Mutating a nanobody against a DUF4258 protein from Elioraea

The surface covered by this nanobody lay where strands met helices on a DUF4258 domain-containing protein from Elioraea. The strands offered hydrophobic side chains and exposed backbone, while the helices presented proline, methionine and leucine beside charged arginines. All structures and outcomes described here were computed, and none was tested in the laboratory.

The target sequence: MIGTRVAIEAGAPVLTPAQMAAALGLDERALRDELRAGRVFSLVERGEGRDAGRLRGRLRWRSLEVVLVIDADGTVLEMARSGEWRR

The starting nanobody: DVQLVESGGGLVNPGGSLRLSCAASGRTSSTYTTGWFRQAPGKEREFVVAIIGSRPINDAVSLEGRFTISRDNAKNTVYLQINSLRPEDTAVYYCASQNVFLSNPGNKDDFYAYWGQGTLVTVSS

A model of the two together, with the target as the first chain:
């Protein structure tokens, strides 16, 4: 996902099904089933502090939360998953 | 979560116009992506047009520019303006919504979680 460009629509990142599936660690069929059931959520927030002028796309599915930090041109700069140990 | 109610269907002469409404209640944040579909008798349901936030996404090839989608956030309502109506536009029109930001849902109806009951548009021949 890092380095990938996503579309920006009305001030929000807009993902393809393939991009969203990859971010959540699902195949597209599983994603389709979860989307149809209303179990995938997303929201956008503006970056703060060091990330001012950037967007954060937040995806939630079950106990997983994926945060994408996205540049103004749609380039994914960072990706973090909840529950992952990074260090 | 969200309830969607279509209205504005009816009987209309060829060449006429209709405006369909998709009113949302409940968790209206679940309507960021709202689309219109239609199903003619004996045919598969087909995608007409969608709006993501305030930006329309449509299939201009299949619709010849006769369908215009718009949104009124103050009323939590999405509209479908249909101009130059033809007998082949006769169908039940459904609105559907999703709270995720998808740019190109592959199987368009498969990515929508919430659906209205439909409103019938009949264009006399």
């Amino acid at each position: 996902m890092i380095g990938t460009r996503v579309a920006i629509e009305a001030g929000a990142p807009v993902l393809t099904p393939a991009q969203m599936a990859a971010a959540l660690g699902l195949d597209e069929r599983a994603l389709r089933d979860e989307l149809r059931a209303g179990r995938v959520f997303s929201l956008v927030e503006r970056g703060e502090g060091r990330d001012a002028g950037r967007l954060r796309g937040r995806l939630r599915w079950r106990s997983l939360e994926v945060v994408l930090v996205i540049d103004a041109d749609g380039t994914v700069l960072e990706m973090a998953r909840s529950g992952e140990w990074r260090r | 979560d969200v309830q969607l109610v279509e209205s504005g269907g009816g009987l209309v002469n060829p060449g006429g116009s209709l405006r369909l409404s998709c009113a949302a209640s409940g968790r209206t944040s679940s309507t960021y992506t709202t689309g219109w579909f239609r199903q003619a008798p004996g045919k598969e349901r087909e995608f007409v047009v969608a709006i993501i936030g305030s930006r329309p996404i449509n299939d201009a090839v299949s619709l010849e520019g006769r369908f215009t989608i718009s949104r009124d956030n103050a009323k939590n309502t999405v509209y479908l303006q249909i101009n130059s109506l033809r007998p082949e536009d006769t169908a039940v029109y459904y609105c559907a919504s999703q709270n995720v930001f998808l740019s190109n849902p592959g199987n368009k109806d498969d990515f929508y979680a919430y659906w209205g009951q439909g409103t019938l548009v009949t264009v006399s021949s």

Residues are numbered sequentially along each chain, without an antibody scheme. At the start, the binder's third recognition loop, CDR3, supplied most of the interface through Asn99 to Ser103, Asp110 and Phe111, joined by Tyr32 in CDR1 and Ile52 in CDR2. Each variant was made from the best nanobody so far, the current lead, and compared with it.

1. Mutating arginine 55 to leucine and phenylalanine 101 to tyrosine was predicted to be harmless but no improvement, so the starting design stayed. Arg55 in CDR2 had only grazed target Glu9, whereas Phe101 had rested against target Pro13, Val14, Leu43 and Val44. Tyrosine preserves the aromatic ring, which may explain the tolerance, although the variant's placement was uncertain.

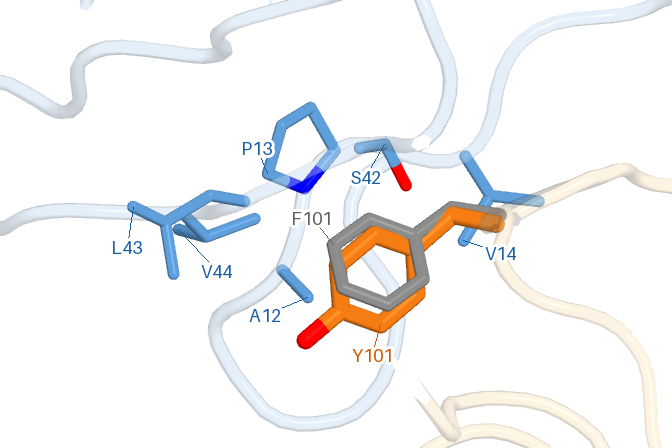
Phenylalanine 101 to tyrosine, with the old side chain gray, the new one orange and target residues, including Pro13, Val14 and Leu43, blue. Throughout, dashed lines are the polar contacts of just the one model drawn; the text goes by what most predictions agree on, which may be fewer bonds.

2. Changing phenylalanine 101 to glycine, leucine 102 to serine and tyrosine 114 to proline was predicted to be harmful. Phe101 had covered the target's strands and Leu102 its helical Pro17, Met20 and Leu35, while Tyr114 scarcely reached target Gly38. No reliable arrangement emerged. Losing two hydrophobic side chains was a plausible cause, though proline could also have distorted the loop.

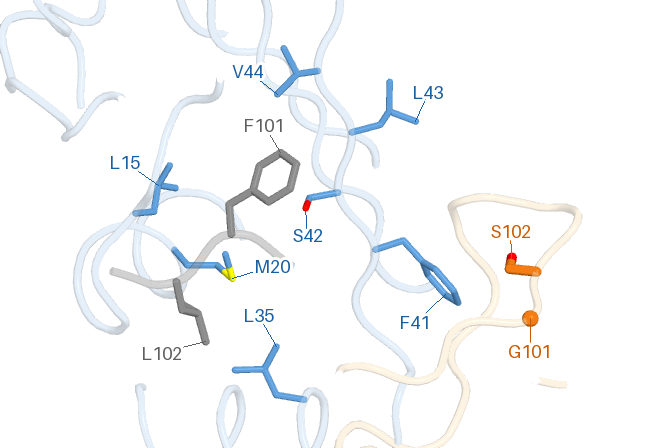
Phenylalanine 101 to glycine and leucine 102 to serine, overlaid on the lead's pose near target Met20, Leu35 and Leu43.

3. Isoleucine 52 to arginine with phenylalanine 101 to tryptophan was predicted to be helpful, and this variant became the current lead. Arg52 retained the contact with target Val14 and added a salt bridge to Glu9. Trp101 kept its backbone hydrogen bonds to target Leu15 and Ser42, bonded further to Ser42 and extended to Gly57, Arg58 and Leu59. Binder Tyr32 also gained a hydrogen bond to target Ser42 as binder Asn99 lost one. The charge pairing, the broader ring or both could have brought the gain.

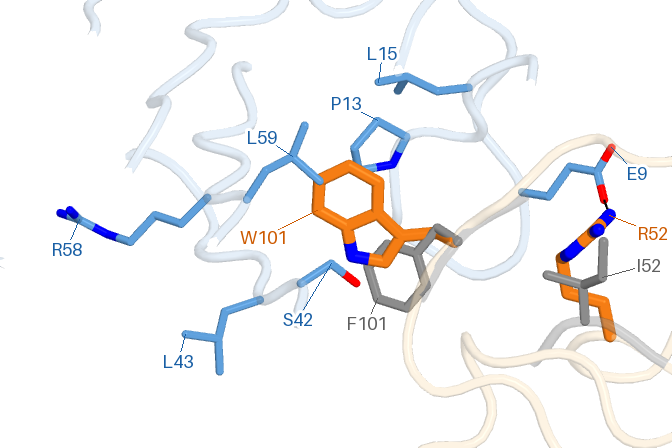
Isoleucine 52 to arginine and phenylalanine 101 to tryptophan, with target Glu9, Leu15, Ser42 and Leu59.

4. Leucine 102 to asparagine and aspartate 109 to alanine were together predicted to be harmful. Leu102 had sat against target Pro17 and Met20, while Asp109 lay at the fringe, near target Arg36. The new contacts were uncertain, but a polar amide would seem a poor match for that nonpolar patch.

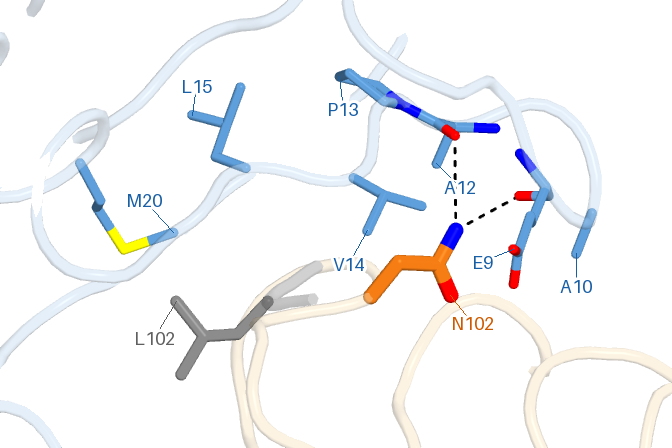
Leucine 102 to asparagine, near target Val14, Leu15 and Met20.

5. The next variant changed valine 100 to glutamine and phenylalanine 111 to valine, a pair predicted to be harmful. Val100 had nestled among target Met20, Leu35 and Val40 to Ser42, and Phe111 had lain across target Pro17, Arg32 and Leu35. Without a dependable structure, crowding by glutamine and reduced coverage by valine both remained possible causes.

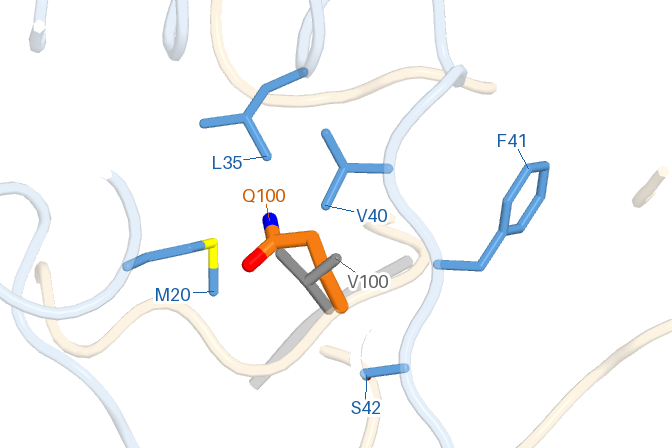
Valine 100 to glutamine, among target Met20, Leu35, Val40 and Phe41.

6. Mutating tyrosine 32 to arginine and aspartate 110 to serine was predicted to be harmful. In the current lead, Tyr32 had hydrogen-bonded to the backbone of target Ser42, and Asp110 had touched target Arg32 while forming a salt bridge with Arg36. The variant could not be placed with confidence, but removing an acid and adding a base probably suited this arginine-bearing surface poorly.

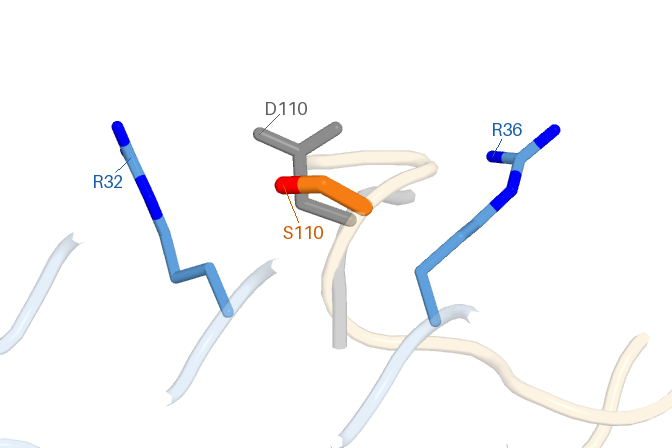
Aspartate 110 to serine, beside target Arg32 and Arg36.

7. Arginine 52 to lysine, combined with leucine 102 to aspartate, was predicted to be very harmful. Lysine kept the positive charge that had paired with target Glu9, though whether the bridge survived was unclear. Aspartate was the likelier problem, since burying a carboxylate where leucine had met target Pro17 and Met20 would strip away its water without providing a partner.

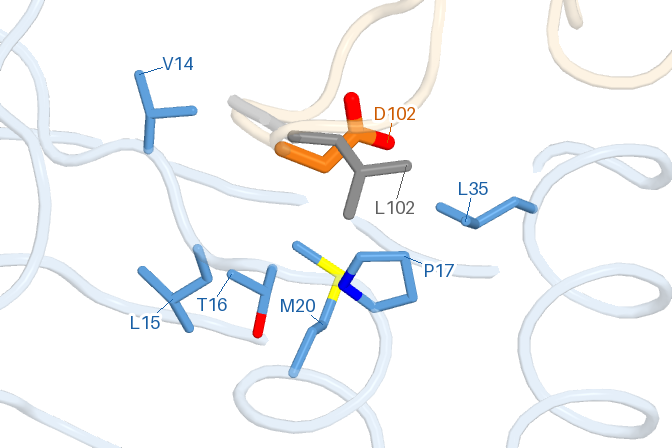
Leucine 102 to aspartate, with target Pro17, Met20 and Leu35.

8. Changing tryptophan 101 to phenylalanine and tyrosine 114 to isoleucine was predicted to be very helpful, and both mutations were carried forward. Phe101 gave up target Gly57 to Leu59 and regained Val14 and Val44. Binder Asn99 now met target Phe41 and paired backbone to backbone with Ser42. Ile114 made no lasting target contact, where tyrosine had brushed Gly38. The smaller ring may have let the loop settle against the strand, but the contacts did not clearly explain so large a gain, and an indirect effect of Ile114 remained possible.

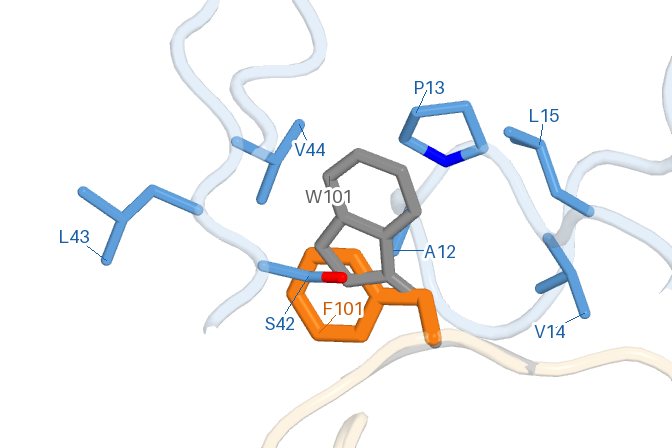
Tryptophan 101 to phenylalanine, among target Pro13, Val14, Leu43 and Val44.

9. Leucine 102 to serine with phenylalanine 111 to methionine was predicted to be strongly harmful. Both original residues had covered the target's helices, Leu102 at Pro17 and Met20, and Phe111 at Arg32 and Leu35. The new geometry was unresolved, but a small polar group and a flexible chain probably covered this surface less well.

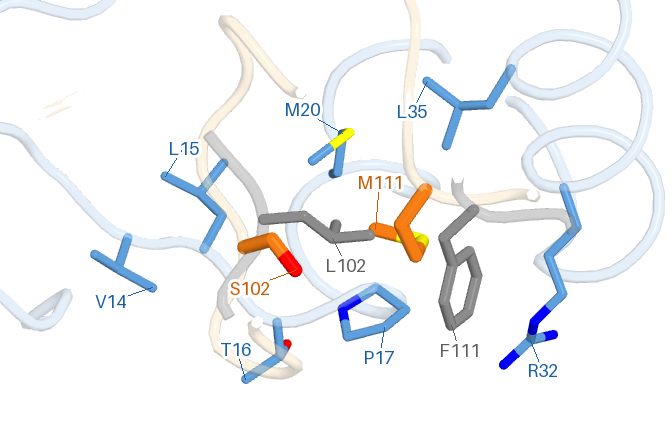
Leucine 102 to serine and phenylalanine 111 to methionine, with target Pro17, Met20, Arg32 and Leu35.

10. Three mutations, tyrosine 32 to phenylalanine, asparagine 99 to glycine and alanine 113 to leucine, were together predicted to be very harmful. The first removed a hydroxyl from a residue that had bonded to target Ser42, the second removed the side chain lying against target Phe41, and the third added bulk near target Leu35, Arg36 and Gly38. Any of them could have contributed, and there was no trustworthy structure to inspect.

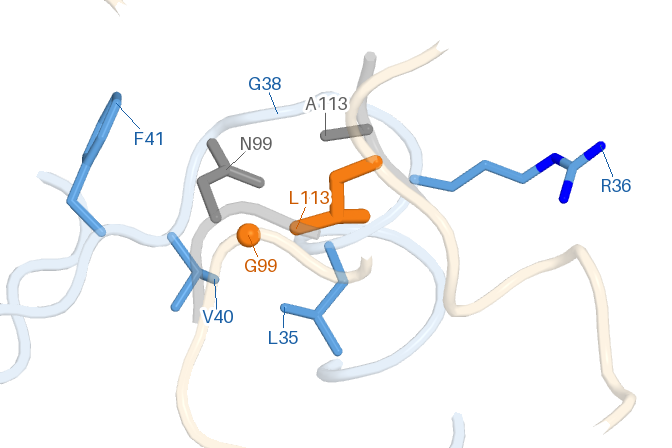
Alanine 113 to leucine and asparagine 99 to glycine, near target Leu35, Arg36, Gly38 and Phe41.

11. Combining tyrosine 32 to isoleucine, phenylalanine 101 to tryptophan and phenylalanine 111 to methionine was predicted to be severely harmful. Isoleucine's side chain could not hydrogen-bond to target Ser42, and methionine offered no flat face to target Arg32 and Leu35. Tryptophan had fitted against the strands in an earlier lead, so its size alone was a doubtful explanation. The variant's own contacts remained uncertain.

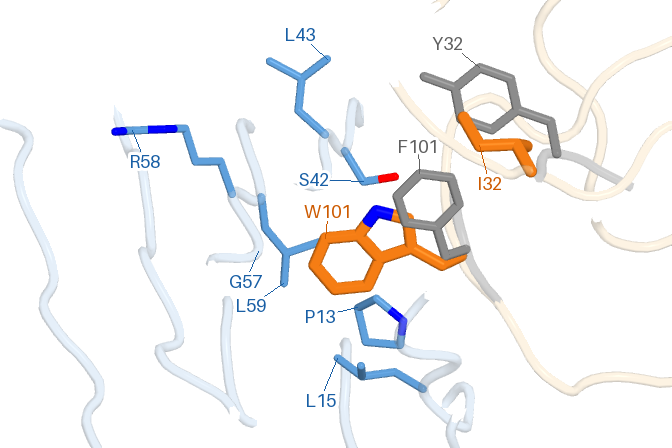
Phenylalanine 101 to tryptophan and tyrosine 32 to isoleucine, with target Pro13, Ser42, Leu43 and Leu59.

12. Valine 100 to asparagine with phenylalanine 111 to tryptophan was predicted to be very harmful. Val100 had occupied a hydrophobic patch formed by target Met20, Leu35, Val40 and Phe41, and Phe111 had leaned on target Arg32 and Leu35. The modelling gave no convincing arrangement, leaving only the inference that this version of the loop did not accommodate the pair.

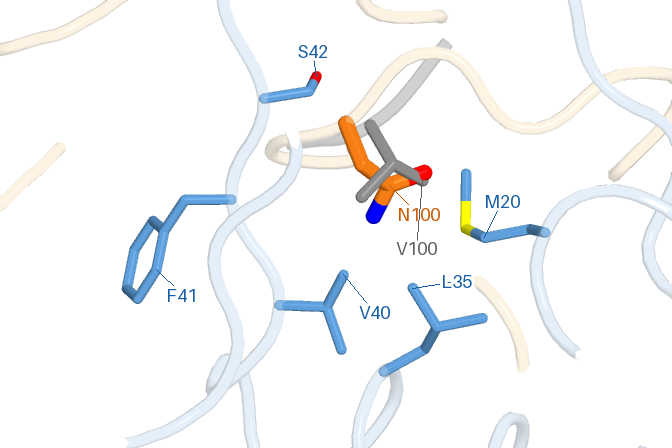
Valine 100 to asparagine, near target Met20, Leu35, Val40 and Phe41.

13. Valine 100 to asparagine, aspartate 110 to glutamate and phenylalanine 111 to tryptophan were jointly predicted to be helpful, and all three entered the current lead. Asn100 lost valine's hydrophobic contacts but bonded through its backbone to target Ser42. Trp111 added target Pro17 to Arg32 and Leu35. Glu110 moved the salt bridge from target Arg36 to Arg32, keeping a backbone hydrogen bond to Arg36, and binder Ser30 and Thr31 replaced Tyr32 as partners of target Ser42. Only Glu110 distinguished this variant from the previous one, so it made the difference in this background. Its extra methylene perhaps let the charges pair while the altered loop stayed seated.

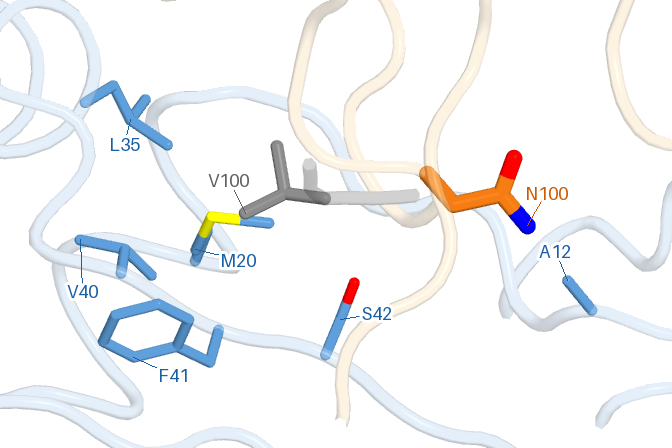
Valine 100 to asparagine, with target Met20, Leu35, Phe41 and Ser42.

14. Changing serine 30 to threonine, arginine 55 to leucine and alanine 113 to arginine was predicted to be strongly harmful. Ser30 had engaged target Phe41 and Ser42, Arg55 had rested on target Glu9, and Ala113 had sat against target Arg36. Repulsion between Arg113 and that arginine was plausible, but the placement was unreliable and the other mutations could have shared the cost.

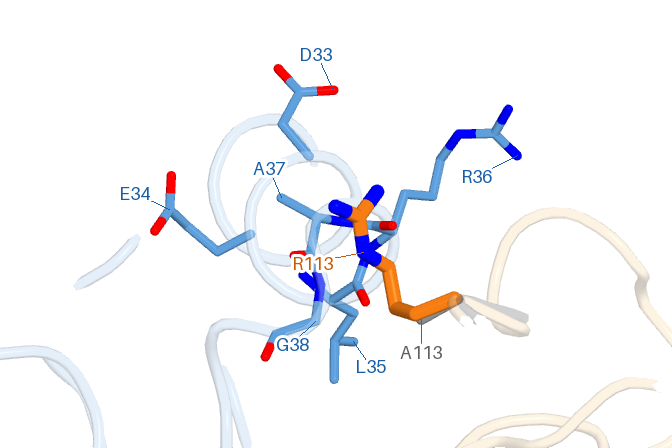
Alanine 113 to arginine, overlaid on the lead's pose near target Leu35, Arg36 and Gly38.

15. Serine 29 to isoleucine and tryptophan 111 to aspartate formed a pair predicted to be very harmful. Ser29 had only skimmed target Ser42, Leu43 and Arg60, whereas Trp111 had spread over target Pro17, Arg32 and Leu35. The new contacts could not be established, but the result suggested that a large ring served this site better than an acid, despite the nearby arginine.

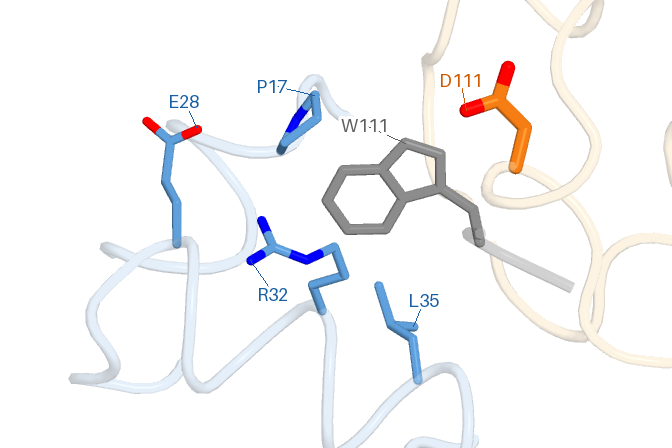
Tryptophan 111 to aspartate, with target Pro17, Glu28, Arg32 and Leu35.

16. Mutating tyrosine 32 to phenylalanine and aspartate 109 to serine was predicted to be severely harmful. Both had made only glancing contact, Tyr32 with target Phe41 and Asp109 with target Arg36. These contacts did not explain the loss, and the variant yielded no dependable structure.

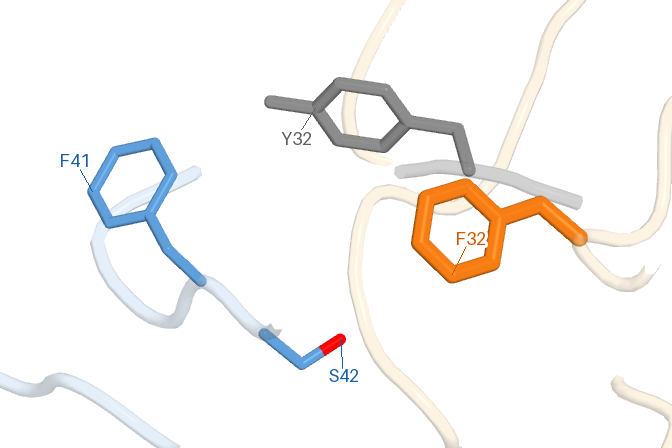
Tyrosine 32 to phenylalanine, beside target Phe41 and Ser42.

17. Phenylalanine 101 to arginine with glutamate 110 to aspartate was predicted to be very harmful. Phe101 had been surrounded by largely nonpolar target residues, including Pro13, Leu43, Val44 and Leu59, an unlikely home for a charge. Shortening Glu110, the partner of target Arg32, also undid the mutation that had rescued Asn100 and Trp111. Both probably mattered, although the resulting pose was uncertain.

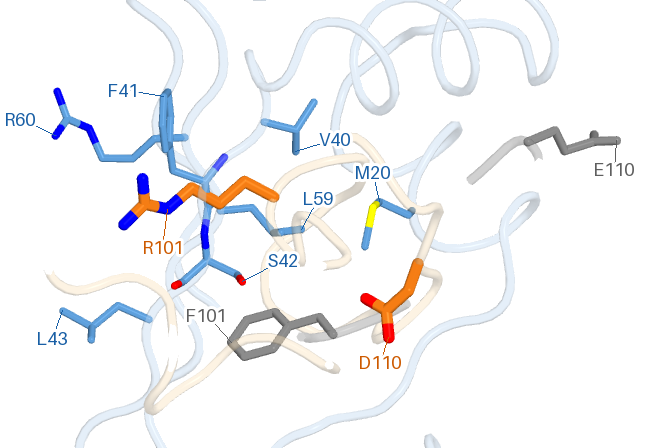
Phenylalanine 101 to arginine and glutamate 110 to aspartate, overlaid on the lead's pose with target Ser42, Leu43 and Leu59.

18. Serine 30 to alanine together with phenylalanine 101 to glycine was predicted to be strongly harmful. Alanine lacked the hydroxyl with which Ser30 had bonded to target Ser42, and glycine removed the ring from the target's strands. No firm placement emerged, but an empty hydrophobic site and a looser loop were reasonable suspects, alongside the missing bond.

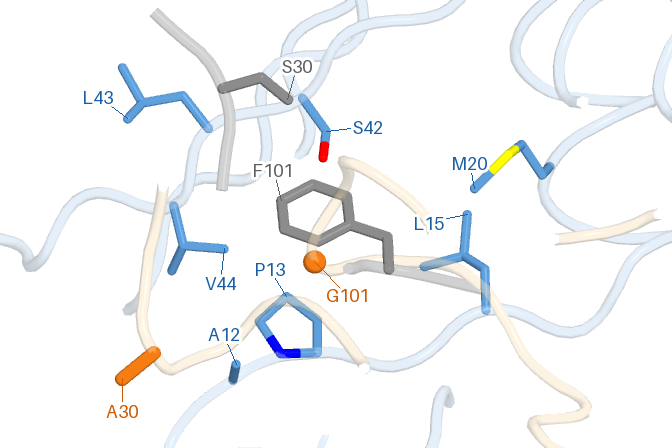
Phenylalanine 101 to glycine and serine 30 to alanine, with target Pro13, Ser42, Leu43 and Val44.

The best design overall was variant 13, predicted to be far better than the start. It carried isoleucine 52 to arginine, valine 100 to asparagine, aspartate 110 to glutamate, phenylalanine 111 to tryptophan and tyrosine 114 to isoleucine.

Its sequence: DVQLVESGGGLVNPGGSLRLSCAASGRTSSTYTTGWFRQAPGKEREFVVAIRGSRPINDAVSLEGRFTISRDNAKNTVYLQINSLRPEDTAVYYCASQNNFLSNPGNKDEWYAIWGQGTLVTVSS

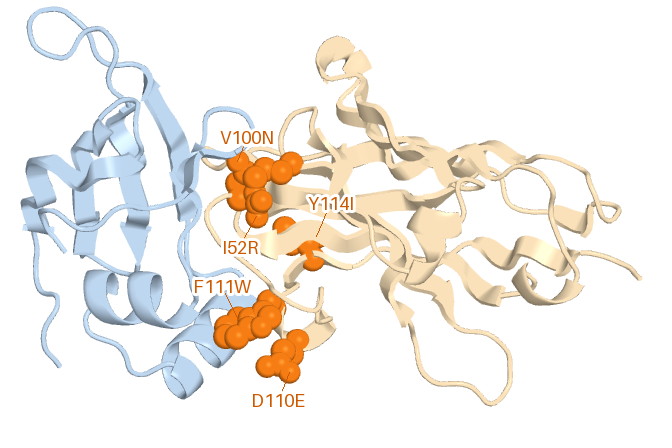
The whole final complex, with the target pale blue, the binder pale orange and side chains that differ from the start as orange spheres.

Taken together, the predictions favored a binder whose CDR3 covered both strands and helices. That meant an aromatic ring at position 101, phenylalanine in the best design, against target Pro13, Leu43 and Val44. It also meant leucine at 102 against target Pro17, Met20 and Leu35, and a large aromatic at 111 over target Pro17, Arg32 and Leu35. Hydrogen bonds aligned this core, joining the backbones of binder residues 101 and 103 to target Leu15, and binder Ser30, Thr31, Asn99 and Asn100 to target Ser42.

At the edges, the predictions favored complementary charges, with binder Arg52 facing target Glu9 and an acid at 110 facing the helical arginines. Asn100 and Trp111 were favored only when that acid was glutamate. Because mutations came in groups, the warnings were less sharply defined, but the predictions argued against glycine or a charge at 101, polar residues at 102, nonaromatic residues at 111, bulk at 113, and replacing Ser30 or Tyr32.